Mutating a minibinder against acyl-coenzyme A thioesterase PaaI

The target was acyl-coenzyme A thioesterase PaaI from Bacillota.

Target sequence: MENEDLTGVFAKTIEENEFMKMMGLEAIEVRRGYAKCRIKMDKKFCNPYGTLHGGMLYSLADITAGFAACSYGPKAVTVDGDLHFLNPAIRTEYVYCEAKEQRRGNDLSVFGVEIMNDRDKILDTGTFTYFNIH

Starting binder sequence: HRKSFEEIVEENMHEAFRRAKRTGAEFAVIKQRQYLFVLKRYEDGSAKLVVLDHRTLKEYSLQVTPEQAREKEDEVVREFVEGAKRVLQ

This is the structural model for those sequences.
Amino acid sequence: MENEDLTGVFAKTIEENEFMKMMGLEAIEVRRGYAKCRIKMDKKFCNPYGTLHGGMLYSLADITAGFAACSYGPKAVTVDGDLHFLNPAIRTEYVYCEAKEQRRGNDLSVFGVEIMNDRDKILDTGTFTYFNIH
Amino acid sequence: HRKSFEEIVEENMHEAFRRAKRTGAEFAVIKQRQYLFVLKRYEDGSAKLVVLDHRTLKEYSLQVTPEQAREKEDEVVREFVEGAKRVLQ
């Protein structure tokens, strides 16, 4: 089966969504069961201590895994997301999230996520689960 | 006393029904140990019950009619427990 490049499809999704535009979200690569996105570091995304808001990291992870979940065509909605915050985003220009399929079930799809900065430092790891809408 | 797999599934699926009834939400979602329990309600009153084991990535689902969801919860949960045992154990 062809591993079609879907990056352009989801780039259009980003352009049509105000929240994703506000985040400065960029789709780097989307294929069936896989997505990679990034955001540029901006102080508006930081907590009062100058590190990236955990909620912003969570949003990046959920959207990236959601692209991977929707890459097969059918709609998928988040039912669970678990993210571990391992290091702060310091000395960082870009934050990248990769979502890789762990399971595509009939009703649930499971993705592992990793968030890295532009210096290859791990920031977050987690697991996001989507209910497949048929 | 450590709960058995059957007790975990039974208790959590009954709790999912209770939450769905109390909240009226489209989903009831419960995470217990490595297990994720999902109850999805449909507009026609039917439901789908799902358990996923995050360690093994095995999943069991049971589709439930409106009558079963409304009137036969105990029977539905017992059937779900037996199916989950066969698939996840």
């Amino acid at each position: 089966m062809e591993n079609e490049d879907l990056t352009g499809v989801f780039a259009k999704t980003i352009e049509e969504n105000e929240f994703m535009k506000m985040m400065g979200l960029e789709a780097i690569e989307v294929r069936r069961g896989y997505a990679k996105c990034r955001i540029k570091m901006d102080k508006k995304f930081c907590n009062p201590y100058g590190t990236l808001h955990g909620g912003m990291l969570y949003s990046l992870a959920d959207i990236t895994a959601g692209f991977a979940a929707c890459s097969y065509g059918p709609k998928a909605v988040t039912v669970d997301g678990d993210l571990h915050f391992l290091n702060p985003a310091i000395r960082t220009e870009y934050v990248y999230c990769e979502a890789k399929e762990q399971r595509r079930g009939n009703d649930l799809s499971v993705f592992g996520v990793e968030i890295m900065n532009d210096r290859d430092k791990i920031l977050d790891t987690g697991t996001f689960t989507y209910f497949n809408i048929h | 006393h450590r709960k058995s797999f059957e007790e975990i599934v039974e208790e959590n699926m009954h709790e999912a029904f209770r939450r769905a009834k109390r909240t009226g939400a489209e989903f009831a979602v419960i995470k217990q140990r490595q297990y994720l329990f999902v109850l999805k309600r449909y507009e026609d009153g039917s439901a789908k019950l799902v358990v996923l084991d995050h360690r093994t990535l095995k999943e069991y689902s049971l589709q439930v009619t409106p009558e079963q969801a409304r009137e036969k919860e105990d029977e539905v949960v017992r059937e779900f427990v037996e199916g989950a045992k066969r698939v996840l154990q």

All structures and binding outcomes described here were computed predictions, not measurements.

The first mutant was F27Y, on binder strand 1, where Phe27 lay against target Val77, Val79 and Phe131. It seemed to leave predicted affinity intact. Tyr27 kept the last two contacts, suggesting that either ring suited this hydrophobic patch. The starting design remained the baseline.

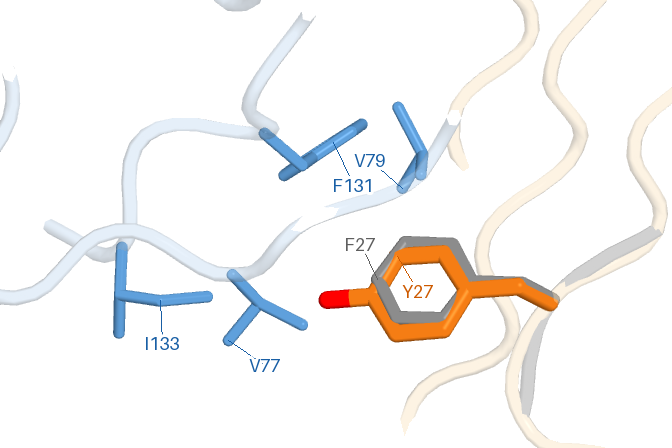
F27Y near target Val77, Val79 and Phe131, with the old side chain gray, the new one orange and target residues blue. These views use one predicted model apiece and draw its polar contacts as dashes; a bond that most other predictions lack is treated as absent in the text.

L36R/L57A replaced Leu36 on strand 2, which touched target Asp80 and Thr129, and Leu57 on strand 4, which touched target Gln102 and Arg103. The model indicated impaired binding. Both new residues only grazed the target, and position 57 lost its backbone hydrogen bond to target Arg103. Losing either leucine's packing could have been responsible.

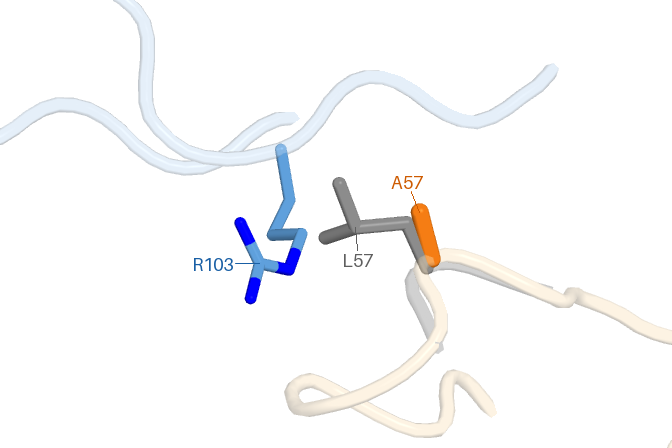
L57A near target Arg103, with the old binder laid onto the new pose.

H14R/L52I changed His14 on helix 1, which had no lasting target contact, and Leu52 on strand 3, which met target Leu108. With both applied, binding was predicted to stay flat. Ile52 still met that leucine and Arg14 found no partner, consistent with a little-changed interface. Neither was kept.

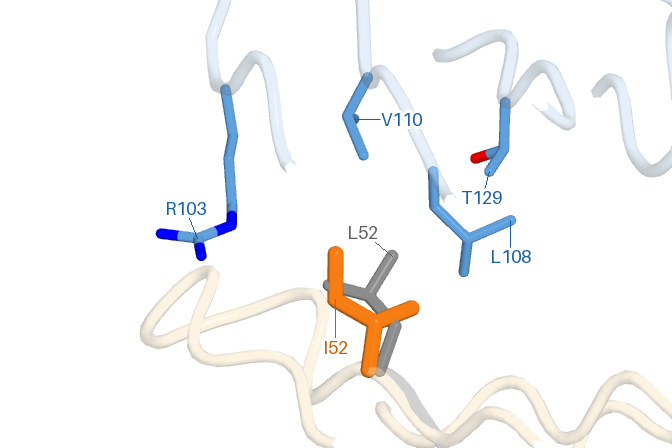
L52I near target Leu108 and Val110.

K40E/E59D altered Lys40, which rested on target Phe131, and Glu59, which hydrogen-bonded to the backbone of target Asp107 and Leu108. The pair seemed to diminish modelled affinity. Glu40 kept its contact, while Asp59 switched to a salt bridge with target Arg103. The lost hydrogen bonds or the added negative charge may have outweighed that bridge.

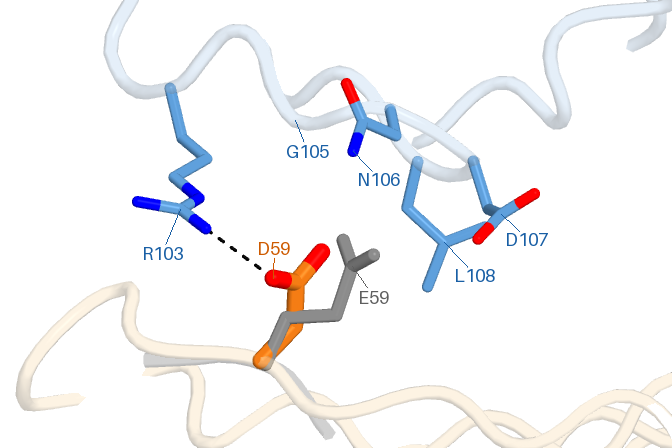
E59D near target Arg103, Asp107 and Leu108.

E59M replaced the same strand 4 glutamate, whose hydrogen bonds placed it near the negative charge of target Asp107. The model indicated improved binding, and this became the baseline. Met59 lay against target Gly105 and Leu108, probably replacing charge repulsion with nonpolar packing.

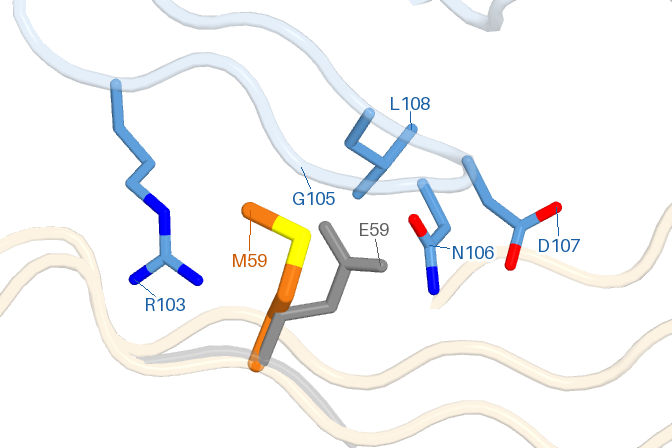
E59M near target Gly105, Asp107 and Leu108.

V29M/K31N changed strand 1, where Val29 brushed target Val79 and Lys31 formed a salt bridge with target Asp80. With both applied, predicted binding fell sharply. The model could not place the binder reliably, so new contacts were unknown. Removing the positive charge opposite an acidic patch was one plausible cause.

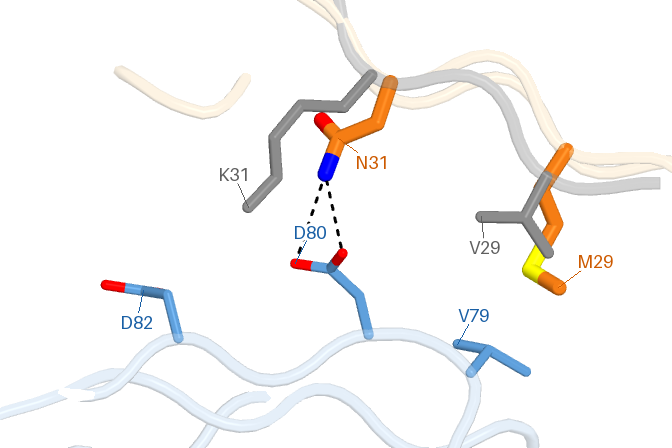
V29M/K31N near target Val79, Asp80 and Asp82.

F27Y/K48R/L49A/S61G involved Phe27 on the hydrophobic patch, Lys48 salt-bridged to target Asp107, Ser61 hydrogen-bonded to that aspartate, and Leu49, which lacked a target partner. It seemed to enhance predicted affinity and became the baseline. Tyr27 and Arg48 preserved the old contacts, Gly61 lost the hydrogen bond, and binder Val50 gained contact with target Asp107. No single mutation could be credited.

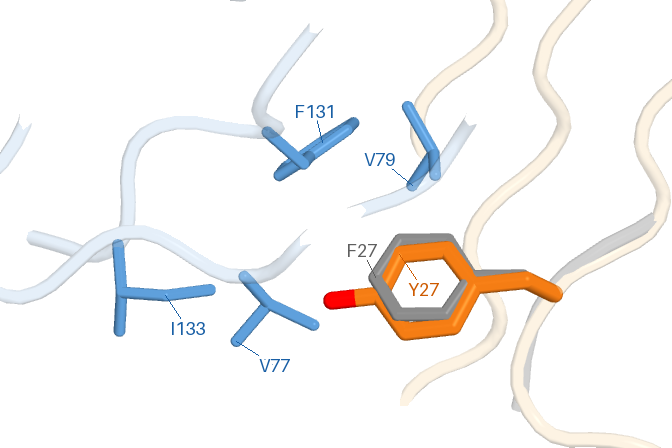
F27Y near target Val77, Val79 and Phe131.

I30A/A69L changed Ile30 on strand 1 and Ala69 on helix 2, neither in regular contact with the target. The model returned improved binding, and both joined the baseline. The new residues also stayed off the interface, so contacts did not explain the gain.

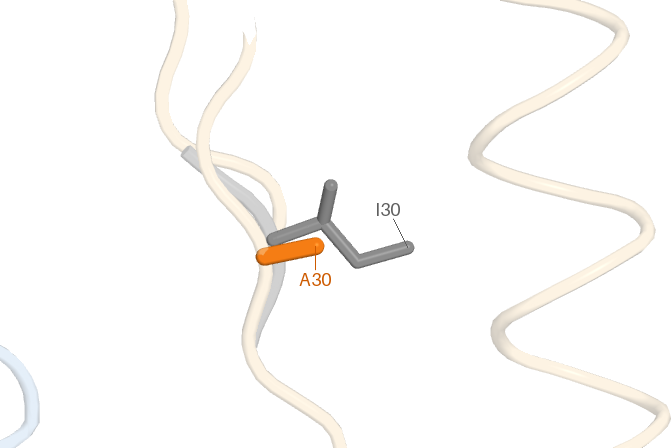
I30A, with no target residue close enough to draw.

Y27F/V38N/K40L/L57A replaced Tyr27, Val38 and Lys40, all touching target Phe131, and Leu57, which met target Gln102, Arg103 and Val110. With these applied, computed binding dropped steeply, and no dependable pose emerged. A polar asparagine on the hydrophobic patch and the shortened side chain at 57 were both plausible liabilities.

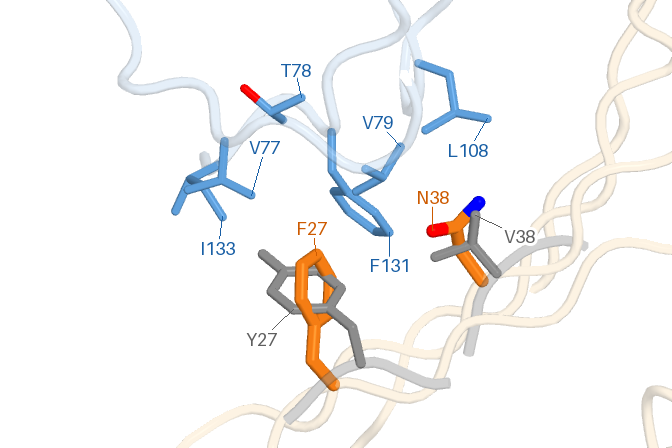
Y27F/V38N near target Val77, Val79 and Phe131.

Y27F/V29M changed Tyr27, which covered target Val77, Val79 and Phe131, and Val29, which only skimmed target Val79. It seemed to diminish predicted affinity. Phe27 kept the ring's contacts and Met29 settled against target Val79, but binder Lys31 lost its packing with target Asp80. The bulkier methionine may have disturbed its strand neighbour, though it was not tested alone.

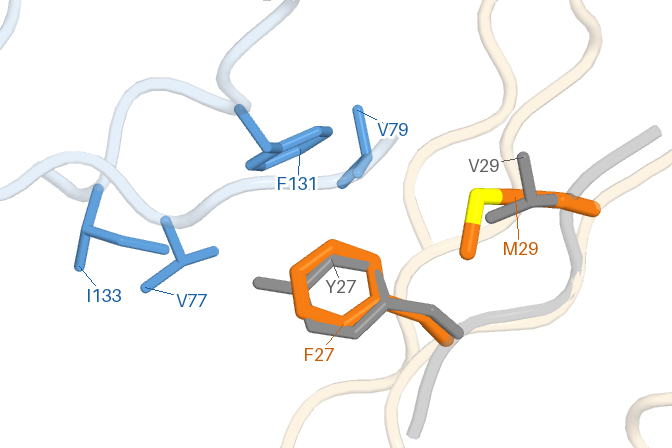
Y27F/V29M near target Val77, Val79 and Phe131.

Y27K/V38I/R48M/G61I altered Tyr27 and Val38 on the hydrophobic patch, and Arg48 and Gly61 beside target Asp107. The model indicated severely impaired binding. Lys27 hardly reached the patch, Met48 could not form the salt bridge, and binder Val50, Leu52 and Met59 each lost a contact. Removing both the ring and the charge pair probably loosened the fit.

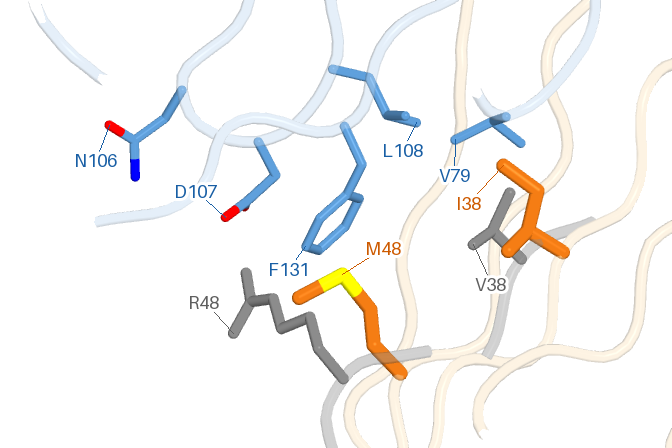
V38I/R48M near target Val79, Asp107 and Phe131.

R48S removed the strand 3 arginine that paired with target Asp107 and leaned on target Phe131. With it applied, binding was predicted to go down. Ser48 retained only the phenylalanine contact, and binder Lys31 lost packing with target Asp80. Serine was probably too short, and lacked the charge, to engage target Asp107.

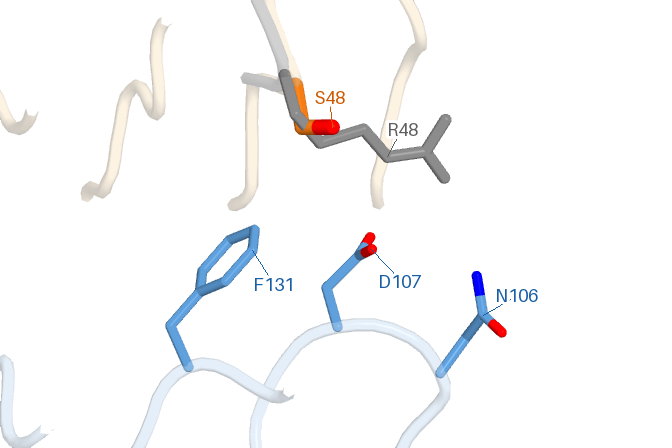
R48S near target Asp107 and Phe131.

R48S/L52I/K58R/G61R changed that arginine again, along with Leu52, now against target Leu108 and Val110, and Lys58 and Gly61, which grazed target Arg103 and Asp107 respectively. It seemed to diminish modelled affinity greatly. Arg61 took over the salt bridge to target Asp107, but Ser48 made little contact and Ile52 lost target Val110. The relocated bridge apparently could not compensate.

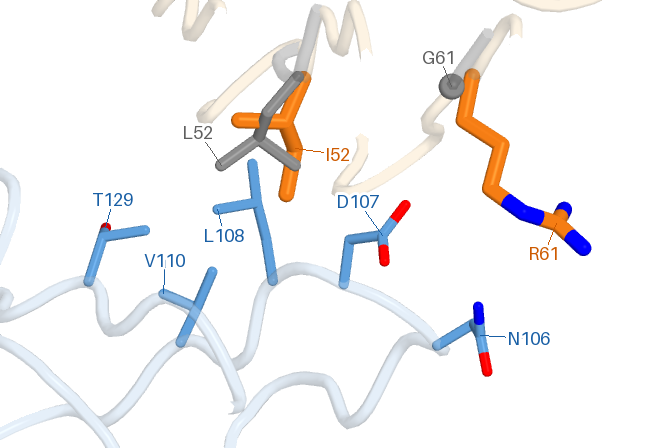
L52I/G61R near target Asp107, Leu108 and Val110.

R48K/H54L replaced Arg48, paired with target Asp107, and the binder's loop residue His54, hydrogen-bonded to target Thr129. The model returned impaired binding. Lys48 preserved the salt bridge, Leu54 lost the hydrogen bond, and binder Lys31 lost packing with target Asp80. Position 54 may need a polar side chain, although the lysine could also have contributed.

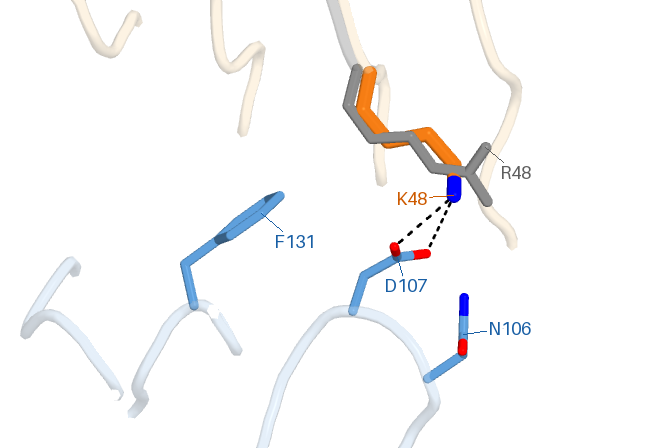
R48K near target Asp107 and Phe131.

V38T changed the strand 2 valine that sat against target Val79 and Phe131. With it applied, predicted binding went down. Thr38 only brushed target Val79 and Leu108. Since threonine is about valine's size, its hydroxyl was the likely mismatch with this nonpolar surface.

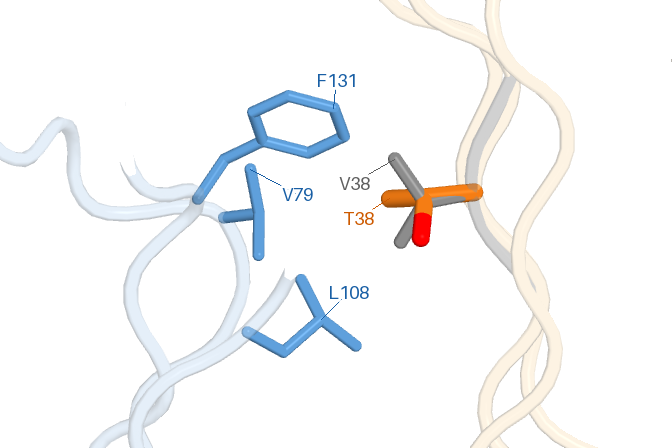
V38T near target Val79, Leu108 and Phe131.

Y27L/L36I/K40E/K58R altered Tyr27 and Lys40 at target Phe131, Leu36 at target Asp80 and Thr129, and Lys58, which lightly touched target Arg103. It seemed to cut predicted affinity sharply. The binder's placement was too uncertain to read contacts, but ring removal at 27 and K40E had each appeared in earlier unfavorable mutants.

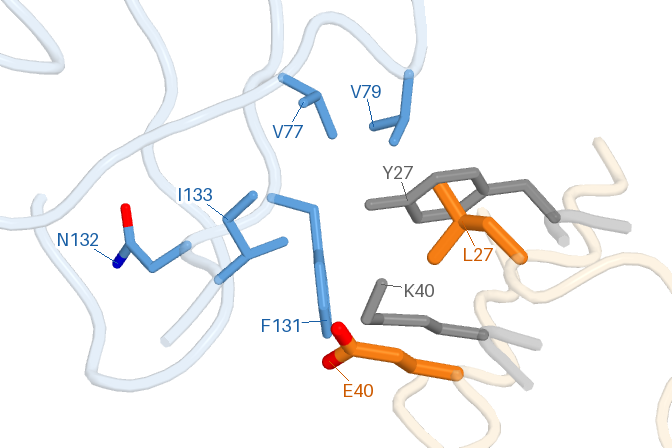
Y27L/K40E near target Val77, Val79 and Phe131.

L52I alone changed the leucine spanning target Leu108 and Val110. The model indicated impaired binding. Ile52 reached only target Leu108, perhaps because it branches closer to the backbone. When H14R/L52I was tolerated, Leu52 had no contact with target Val110 to lose, which may explain the difference.

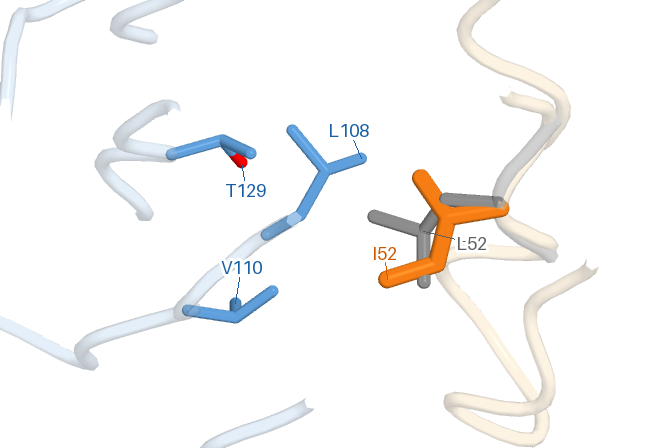
L52I near target Leu108, Val110 and Thr129.

V38W replaced the valine facing target Val79 and Phe131. With it applied, computed binding fell steeply. Trp38 touched both and also target Leu108, but binder Tyr27 lost its hold on the whole hydrophobic patch. The large indole probably crowded the tyrosine away.

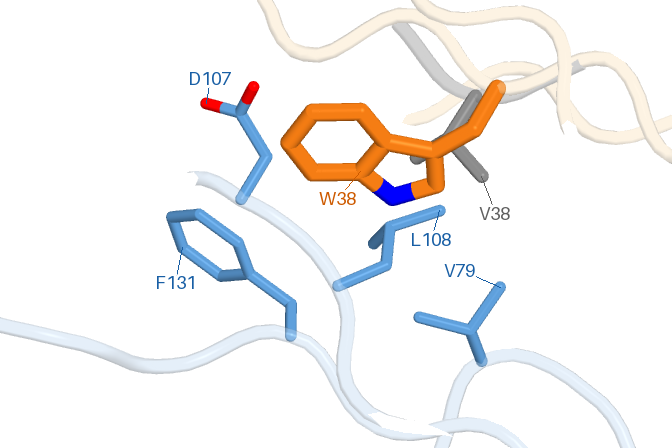
V38W near target Val79, Leu108 and Phe131.

Y27F/R48Y/H54Q/M59L changed Tyr27 on the hydrophobic patch, Arg48 at target Asp107, His54 at target Thr129, and Met59 at target Gly105 and Leu108. It seemed to diminish predicted affinity. Phe27 kept its contacts, Tyr48 replaced the salt bridge with a hydrogen bond, Gln54 bonded to target Asp80 instead, and Leu59 traded target Gly105 for target Arg103 and Asp107. Binder Val50 and Leu52 each lost a contact. The missing charge pair and looser strand 3 packing may both have mattered.

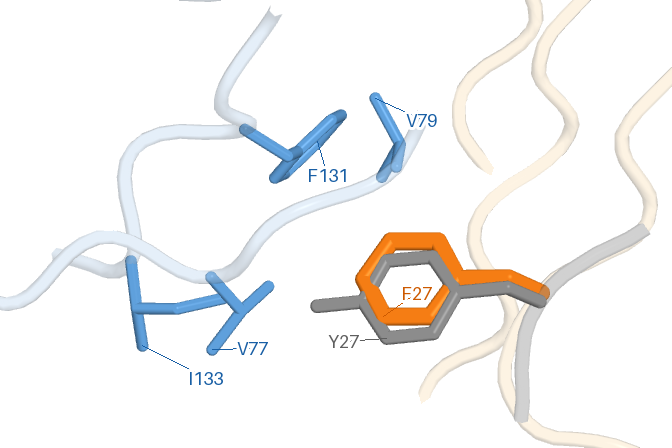
Y27F near target Val77, Val79 and Phe131.

The best design carried F27Y/I30A/K48R/L49A/E59M/S61G/A69L. It was predicted to bind far better than the start, with a confidently modelled interface.

Final binder sequence: HRKSFEEIVEENMHEAFRRAKRTGAEYAVAKQRQYLFVLKRYEDGSARAVVLDHRTLKMYGLQVTPEQLREKEDEVVREFVEGAKRVLQ

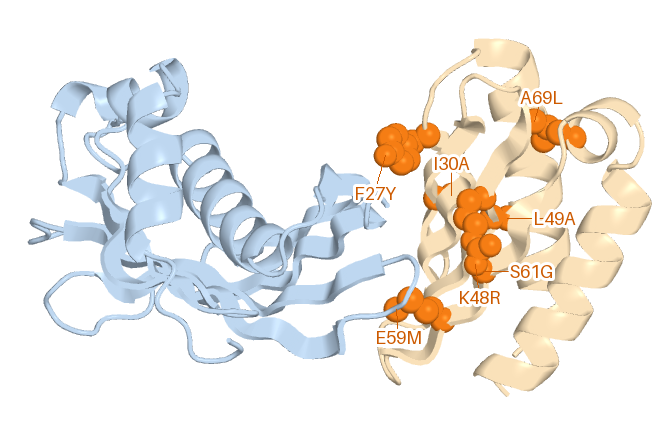
The final complex, with the target pale blue, the binder pale orange and side chains differing from the start as orange spheres.

Overall, the predictions favored a binder sheet with closely fitted nonpolar side chains flanked by complementary charges. The patch of target Val77, Val79 and Phe131 was best served by an aromatic ring at binder position 27 and a small, nonpolar valine at 38, with binder Lys40 alongside. Around target Leu108 and Val110, the model preferred leucine at 52 and methionine over an acid at 59, supported by binder Val50 and Leu57. Among polar contacts, it favored a positive residue at 48 facing target Asp107. Binder Lys31 opposite target Asp80 and Asp82, and binder Leu36 and His54 at target Thr129, also looked worth keeping, although these, like Lys40 and Leu57, were changed only in combination. The predictions argued against polarity or great bulk at 38, isoleucine at 52 and serine at 48, and against combinations that removed the ring at 27 or placed methionine at 29.